The surface we are looking at belongs to a plasmid stabilization protein from Methanobacteriaceae. It is mostly helical, with leucines and aromatic rings lying among lysines, and it is bordered by a loop and a strand that each contribute a glutamate. Covering it is a nanobody of 117 residues.

Here is the target: MNYKLFEHDKAKKFFKKHEKNKKLLLRINKEYKNILKNPFNSAYKELNSVKCPKCHRARVGNYRIIFYISERKGFIEIIDIIPRKDDYKLF

And here is the starting binder: EVQLVESGGGLVQPGRSLTLSCAASGSDFEIFAMGWYRQAPGKQRELVAAIGIGGIKYADSVKGRFTISRDNAKNSIYLQMNSLRPEDTALYYCARLIRLGYGPDYWGQGTQVTVSS

Computed backbone of the complex, before any changes:
């Protein structure tokens, strides 16, 4: 399945907040590509969250990309990008 | 560290079509956004079209006439320009961006497009 990527506002805000950290943004870009290539990779742990049922996380350094696979629409929805210490805020 | 080489410019009559190509050197082509910019004499360089992860963006003046596309296997982007007008006359530049909405970090040398009777 060839998925397209959709970024939610929280993810867009992350990029704006970190716009001067080009190394980080390039690493996020690379992980986006990895997610699009294989969104069902077992490394992308499912979150048990009432706010985002069946959301997944991908690790990028001290950050987590929170994404949802919208199979019917053919999108990978990037919900948020958060520091590892803030994982609990998704529950 | 990256080189961008444009081709396909030329002199064409109004209403005709032209395809621009840009080949990028270097690794990791697919993780960057890429764009076409143009600069007419006496004017500032302006975005024409850009393509990246998550979408495509066009200048209002070219929507419906121009199409940007990308071939990651060839490290290339293309600009199909249809229904060309004299006001499309410009030096067209290929550019690399970290992502859509950012300014370019590398530029090509430019290819001239002239639309004239």

Every structure and every change in binding we discuss is computed, not measured. Numbering runs sequentially along each chain, with no antibody scheme.

At the start, the binder's CDR1 lays E30, I31 and F32 along the target helix that carries L26, N29, K30 and K33. In CDR2, I53 rests against target L5 and Y32. From CDR3, I98 meets target L26 and N29, R99 reaches target E7 and F15, and Y102 sits by target F15, E19 and L25. Each step modifies the best design so far, which we call the reference, and is compared with it. Swaps always name binder residues.

We begin with K57→N, and when it is introduced, the predicted complex is about as tight as before. This CDR2 position has no steady contact with the target as either lysine or asparagine, which probably explains why its charge matters so little. The starting design remains the reference.

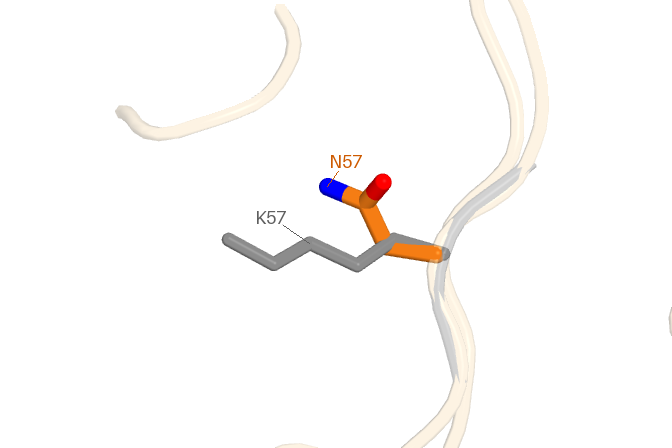
K57→N with the old binder laid onto the new pose, old side chain gray and new one orange; target residues, blue in other close-ups, are too distant to be drawn. Dashes in these pictures mark polar contacts in a single prediction; some don't hold up in repeat predictions, and the text doesn't count them.

Next the binder is changed by R99→G, and what follows is a large impairment of predicted binding. In CDR3, the arginine forms a salt bridge with target E7 and leans on target F15. Glycine has no side chain to do either job, a plausible cause of the loss, though the variant cannot be placed reliably on the target.

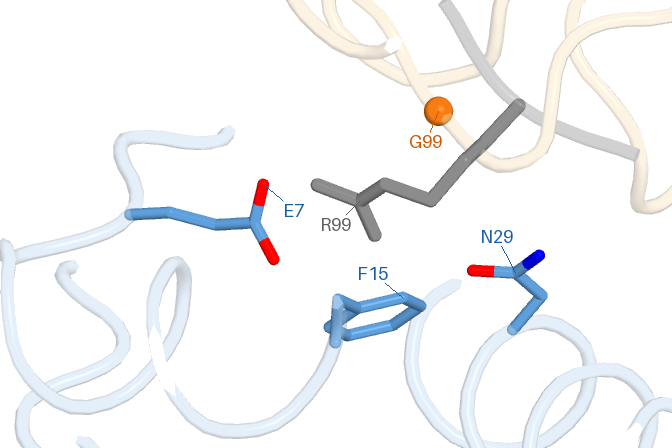
R99→G, with target E7, F15 and N29.

With R99→K, the binder likely ranks below the reference. Lysine keeps the positive charge that suits target E7, yet no dependable pose emerges. Charge alone seems not to replace arginine, so R99 stays.

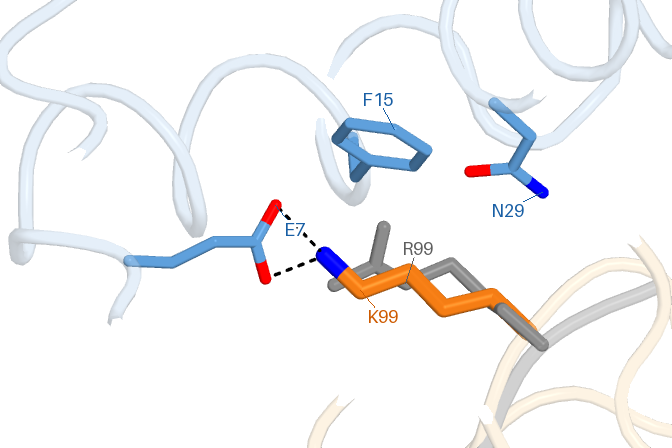
R99→K beside target E7, F15 and N29.

With E30→D + Y102→H, predicted affinity stays about where it was. In CDR1, the shorter aspartate gives up the salt bridge to target K33 and only grazes that lysine. In CDR3, histidine lies against target E19 and L25 as tyrosine does, while its hydrogen bond goes to the backbone of target E19 in place of F15. Both swaps may be mild, or they may offset each other. Neither is carried forward.

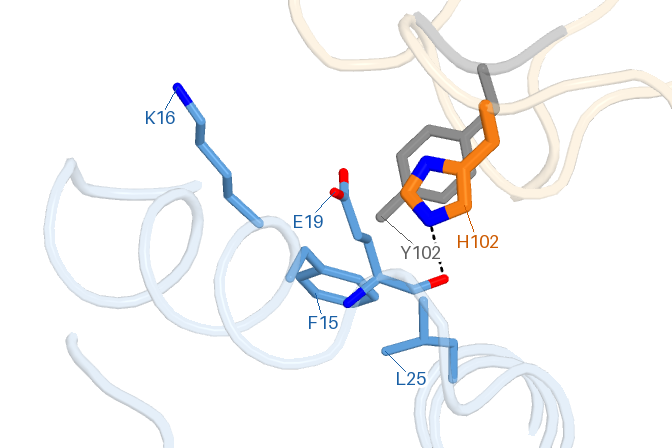
Y102→H among target F15, K16, E19 and L25.

When F32→Y is introduced, the modelled complex is tighter. Either ring at this CDR1 position rests on target L26, and elsewhere binder I53 gains contact with target N29. Tyrosine keeps an aromatic face for the leucine and adds a hydroxyl with no evident partner, so the benefit may come from a small adjustment in how the loops sit. This variant becomes the reference.

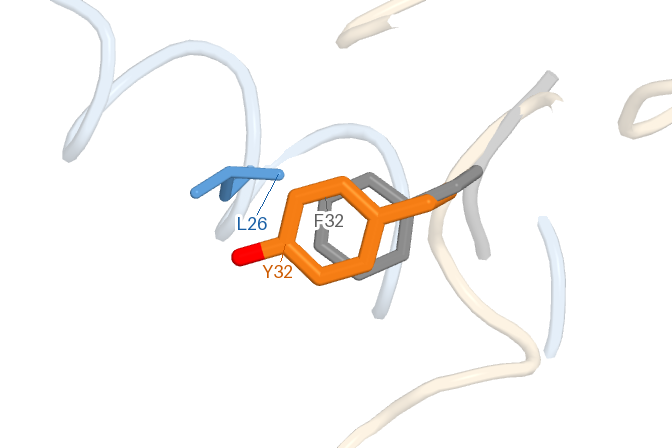
F32→Y next to target L26.

Now the binder takes I31→V + Y32→K + I98→V, and computed binding is severely impaired. In the reference, both isoleucines make backbone hydrogen bonds to target N29; I31 also touches target K30, while binder Y32 and I98 share target L26. The variant has no trustworthy pose. Trimming both isoleucines and replacing a ring with a charge may remove too much nonpolar cover from the helix, but we cannot blame any one swap.

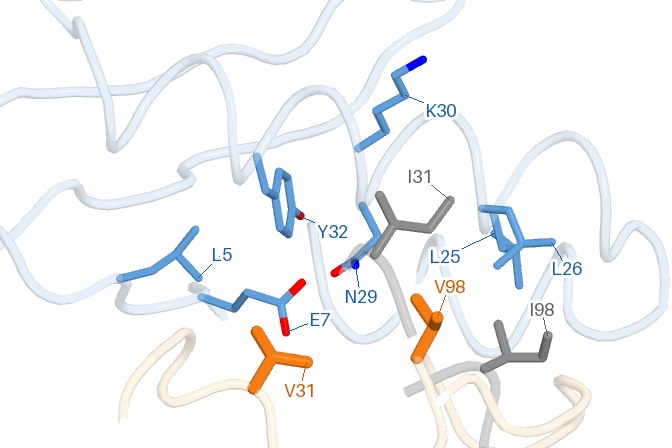
I98→V and I31→V, with target residues including L25, L26, N29 and K30.

With I98→V + G103→P, the design likely ranks above the reference as a binder. Valine keeps the contact with target L26 and the backbone hydrogen bond to target N29, and now meets target K22 as well. Position 103, also in CDR3, makes no steady contact before or after. Proline restricts the backbone and might steady the loop, although the two contributions cannot be separated. Both swaps join binder Y32 in the new reference.

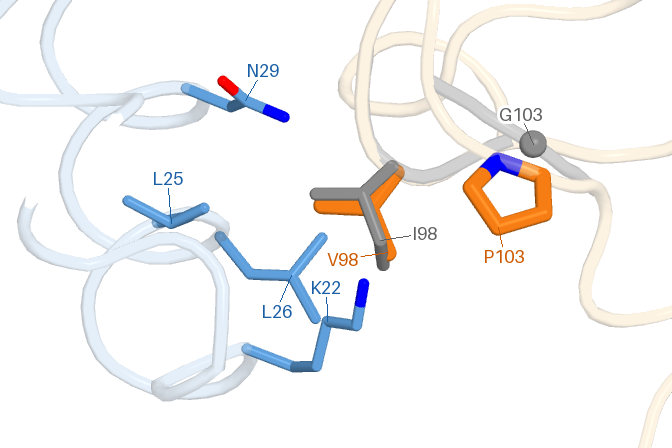
I98→V + G103→P, with target K22, L25, L26 and N29.

With R99→Y, predicted affinity falls steeply. Tyrosine still lies against target F15, and it both touches and hydrogen-bonds to target E7. What disappears is the salt bridge, which suggests that a neutral hydroxyl is a poor substitute for a positive charge beside this carboxylate. We keep the arginine.

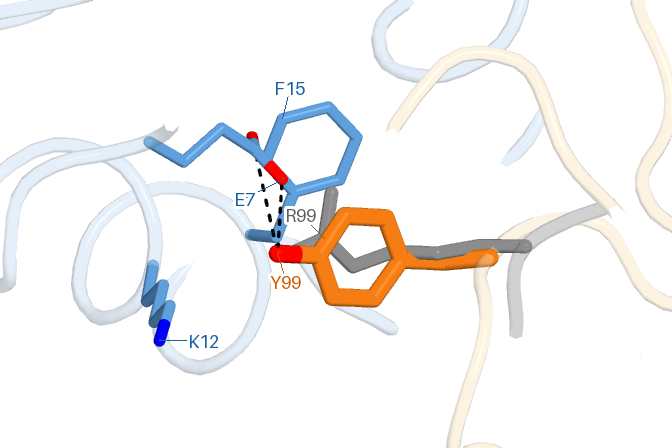
R99→Y near target E7, K12 and F15.

When Y32→L + V98→T is introduced, the complex is predicted to be much weaker. Both original side chains cover target L26, and the valine also meets target K22. Leucine lacks the flat ring, and threonine puts a hydroxyl where valine has a methyl. Either could suit that nonpolar spot less well, but the pose is too uncertain to tell.

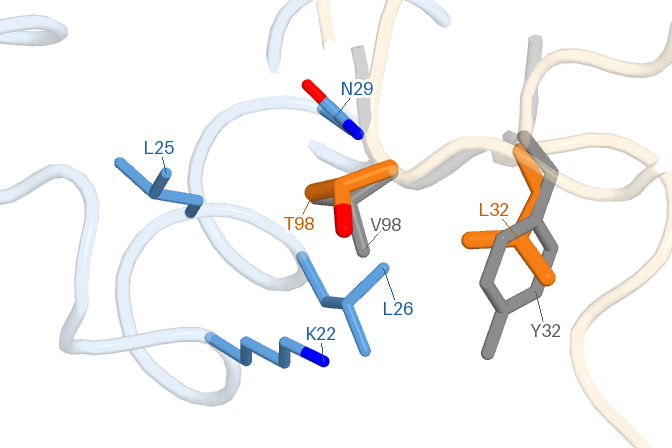
Y32→L + V98→T, with target K22, L25, L26 and N29.

The binder is changed by R99→K again, this time on the current reference, and expected binding is impaired. Here lysine retains both the salt bridge to target E7 and the contact with target F15, while binder I31 loses its packing against target N29. Arginine's longer reach and broad, flat guanidinium group may hold this site in a geometry that lysine cannot quite match.

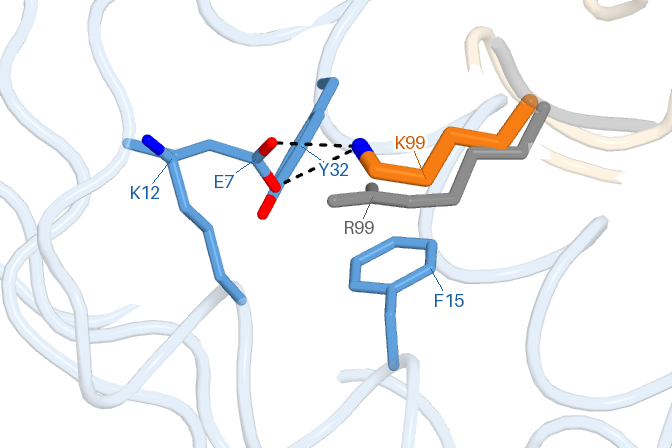
R99→K, with target E7, K12, F15 and Y32.

With V98→Y + R99→K + Y102→F, all in CDR3, the binder likely ranks far below the reference. Tyrosine at 98 keeps target K22 and the backbone bond to target N29 but leaves target L26. Lysine still pairs with target E7. Phenylalanine nestles among target F15, E19 and L25, without the hydroxyl to bond to the F15 backbone. Since the lysine swap alone costs less, the other changes probably add to the damage.

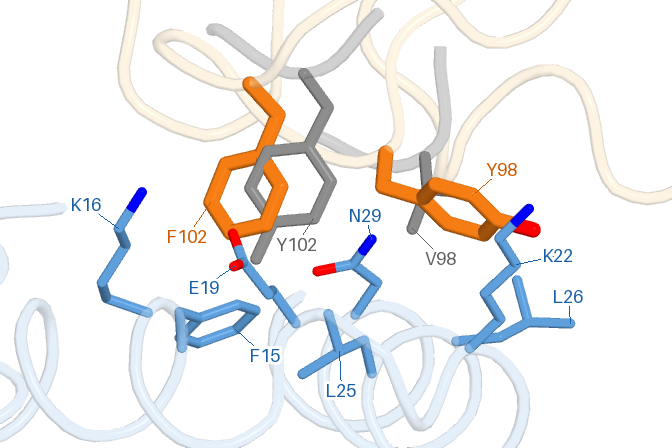
Y102→F and V98→Y, with target residues including F15, E19, K22 and L26.

With E30→Y + Y32→L + Y102→K, computed affinity drops sharply. These swaps remove the acid that pairs with target K33, the ring on target L26, and the ring against target E19 and L25. They also make the binder more positive opposite a lysine-rich surface, which could be unfavorable. With no reliable placement of the variant, these remain inferences.

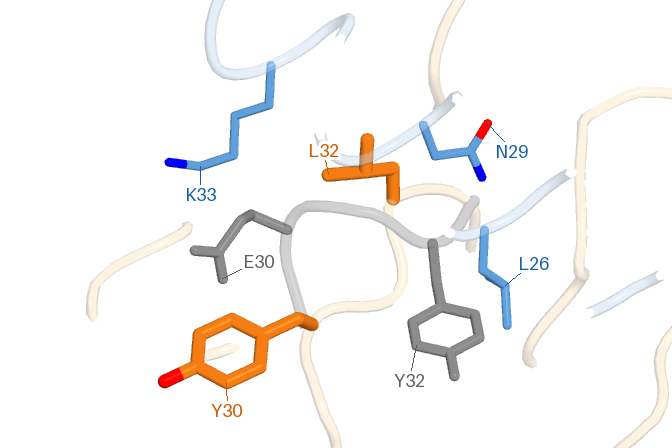
E30→Y and Y32→L, the variant laid onto the earlier design's pose, with target L26, N29 and K33.

When I31→V + Y32→F + R99→F is introduced, the modelled complex is far weaker. In the reference, I31 spans target L26, N29 and K30, and valine offers less to do that with. Phenylalanine at 32 undoes an earlier gain, and at 99 it cannot form a salt bridge with target E7. The new contacts are uncertain, but the single swaps at 99 make the missing arginine a strong suspect.

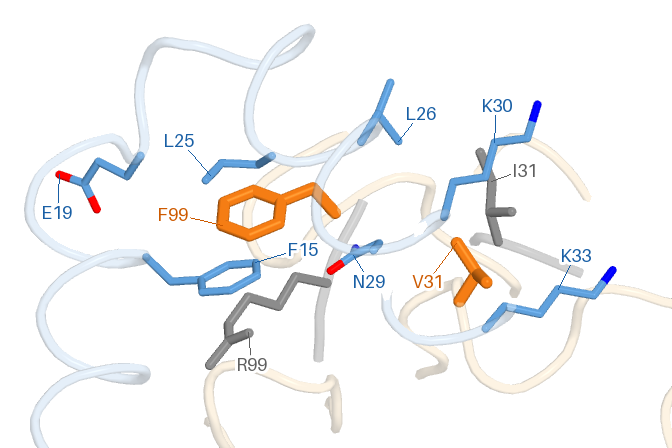
I31→V and R99→F, with target residues including F15, L26, N29 and K30.

We change the binder by E30→W + G54→W, and predicted binding suffers badly. Tryptophan at 30 lies against target K30 and K33, without the salt bridge. In CDR2, where glycine only brushes target L5, tryptophan presses on target L5 and Y32. Other contacts shift too: binder I53 trades target Y32 for K33, binder V98 trades target L26 for L25, and binder I31 stops packing against target N29. The bulky rings may be nudging the whole binder out of its best fit, despite their new contacts.

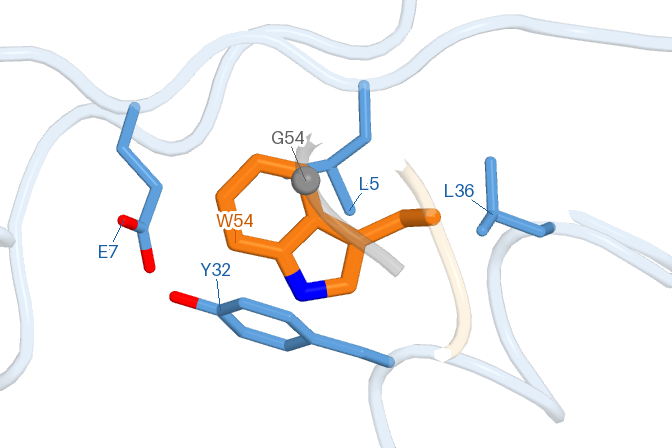
G54→W, with target L5, E7, Y32 and L36.

With R99→M, the binder likely ranks far beneath the reference. Methionine is long and flexible and could in principle lie on target F15, but it brings no charge for target E7. No convincing pose is found, and the outcome fits the other uncharged replacements here.

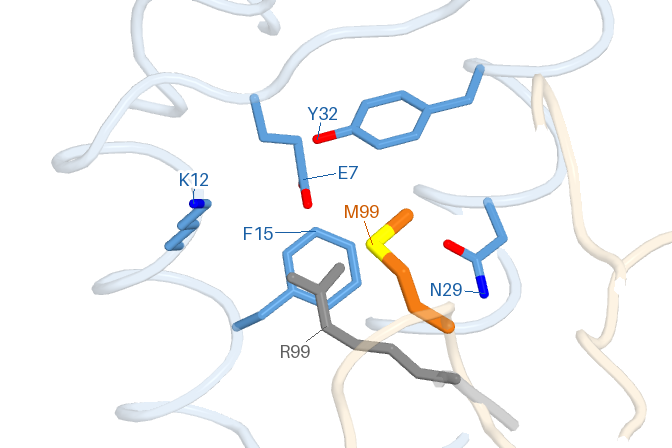
R99→M, with target E7, K12, F15, N29 and Y32.

With Y32→R, expected affinity falls. Arginine still reaches target L26, but binder V98 loses its contact with that leucine. A flexible, charged chain is probably a poorer cover for it than an aromatic ring, particularly with target lysines nearby. The reference is unchanged.

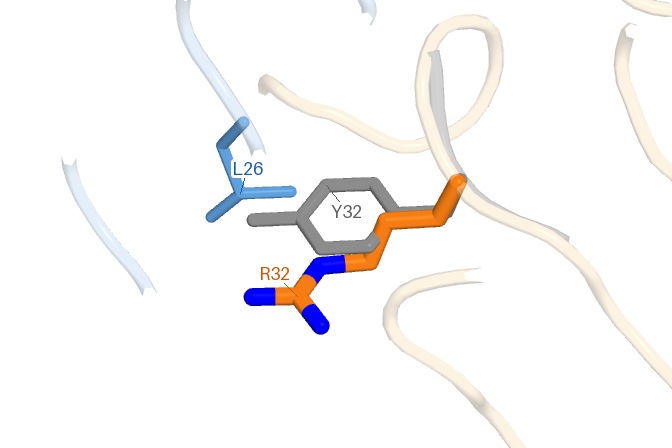
Y32→R beside target L26.

When I31→H + V98→H + R99→Y is introduced, the predicted complex is weaker. The binder also adopts a different pose. Histidine at 31 leaves the helix for target F6, F75 and E77, with a hydrogen bond to E77 and a backbone bond to target H8. Histidine at 98 meets target K10, and tyrosine at 99 lies on target H8 and I79, with the E7 salt bridge gone. Because this is another interface, it says little about how each swap fits the original site.

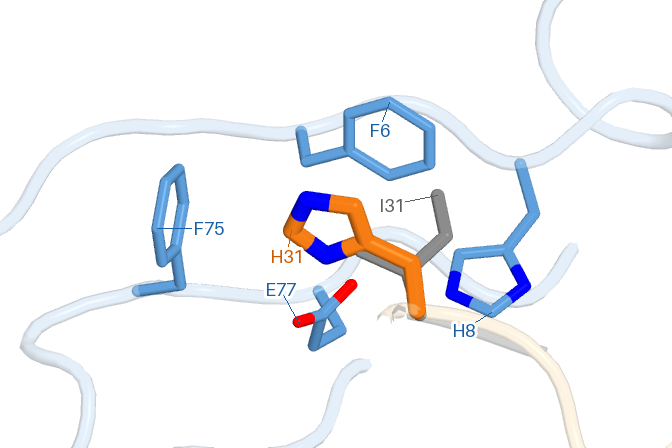
I31→H, the old binder laid onto the new pose, with target F6, H8, F75 and E77.

The binder is changed by E30→D + Y32→W + G54→V, and what follows is enhanced predicted binding. Aspartate touches target K33 without a salt bridge, and tryptophan keeps an aromatic face on target L26. Valine, where glycine hardly reaches, fits against target L5, E7 and Y32. Binder I53 adds target K33, and binder V98 adds target L25 while holding on to L26. Valine may fill a gap without crowding it, though no swap here can take the credit alone. All three are kept.

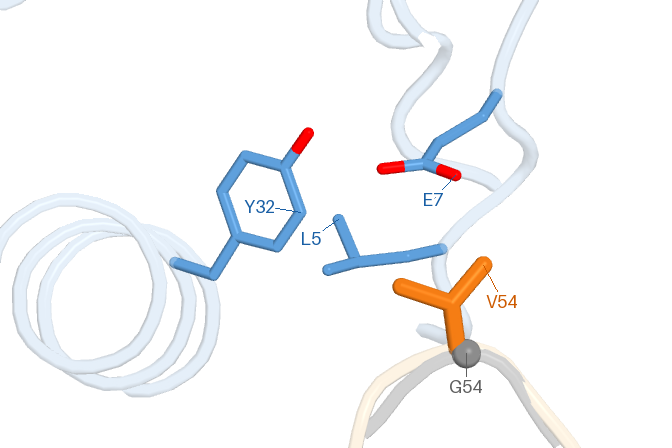
G54→V against target L5, E7 and Y32.

That gives us the best design of the series, which differs from the start by E30→D + F32→W + G54→V + I98→V + G103→P. It is predicted to bind far better than the start, and its interface is modelled with moderate confidence.

Its sequence is: EVQLVESGGGLVQPGRSLTLSCAASGSDFDIWAMGWYRQAPGKQRELVAAIGIVGIKYADSVKGRFTISRDNAKNSIYLQMNSLRPEDTALYYCARLVRLGYPPDYWGQGTQVTVSS

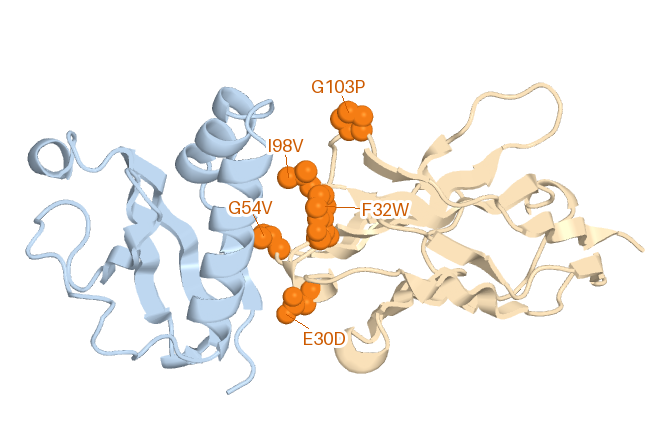
The whole final complex, target pale blue and binder pale orange, with side chains that differ from the start as orange spheres.

So what does this target want? Most clearly, the predictions favor arginine at binder position 99, paired with target E7 and resting on target F15. They also favor nonpolar cover for target L26, from an aromatic ring at binder position 32, tyrosine or tryptophan, and a compact aliphatic residue such as valine at 98. Binder I31 and V98 hold target N29 through backbone hydrogen bonds, and binder I53 lies along the same helix.

Around that core, the best design has a hydrogen-bonding ring at binder position 102, and its unchanged D105 forms a salt bridge with target K22. Valine at 54 and proline at 103 are favored as parts of combinations, while the salt bridge from position 30 appears dispensable.

The predictions argue against replacing binder R99, even with lysine, and against a positive charge at 32. More tentatively, because those swaps come in groups, they also argue against bulky rings at binder positions 30, 54 and 98.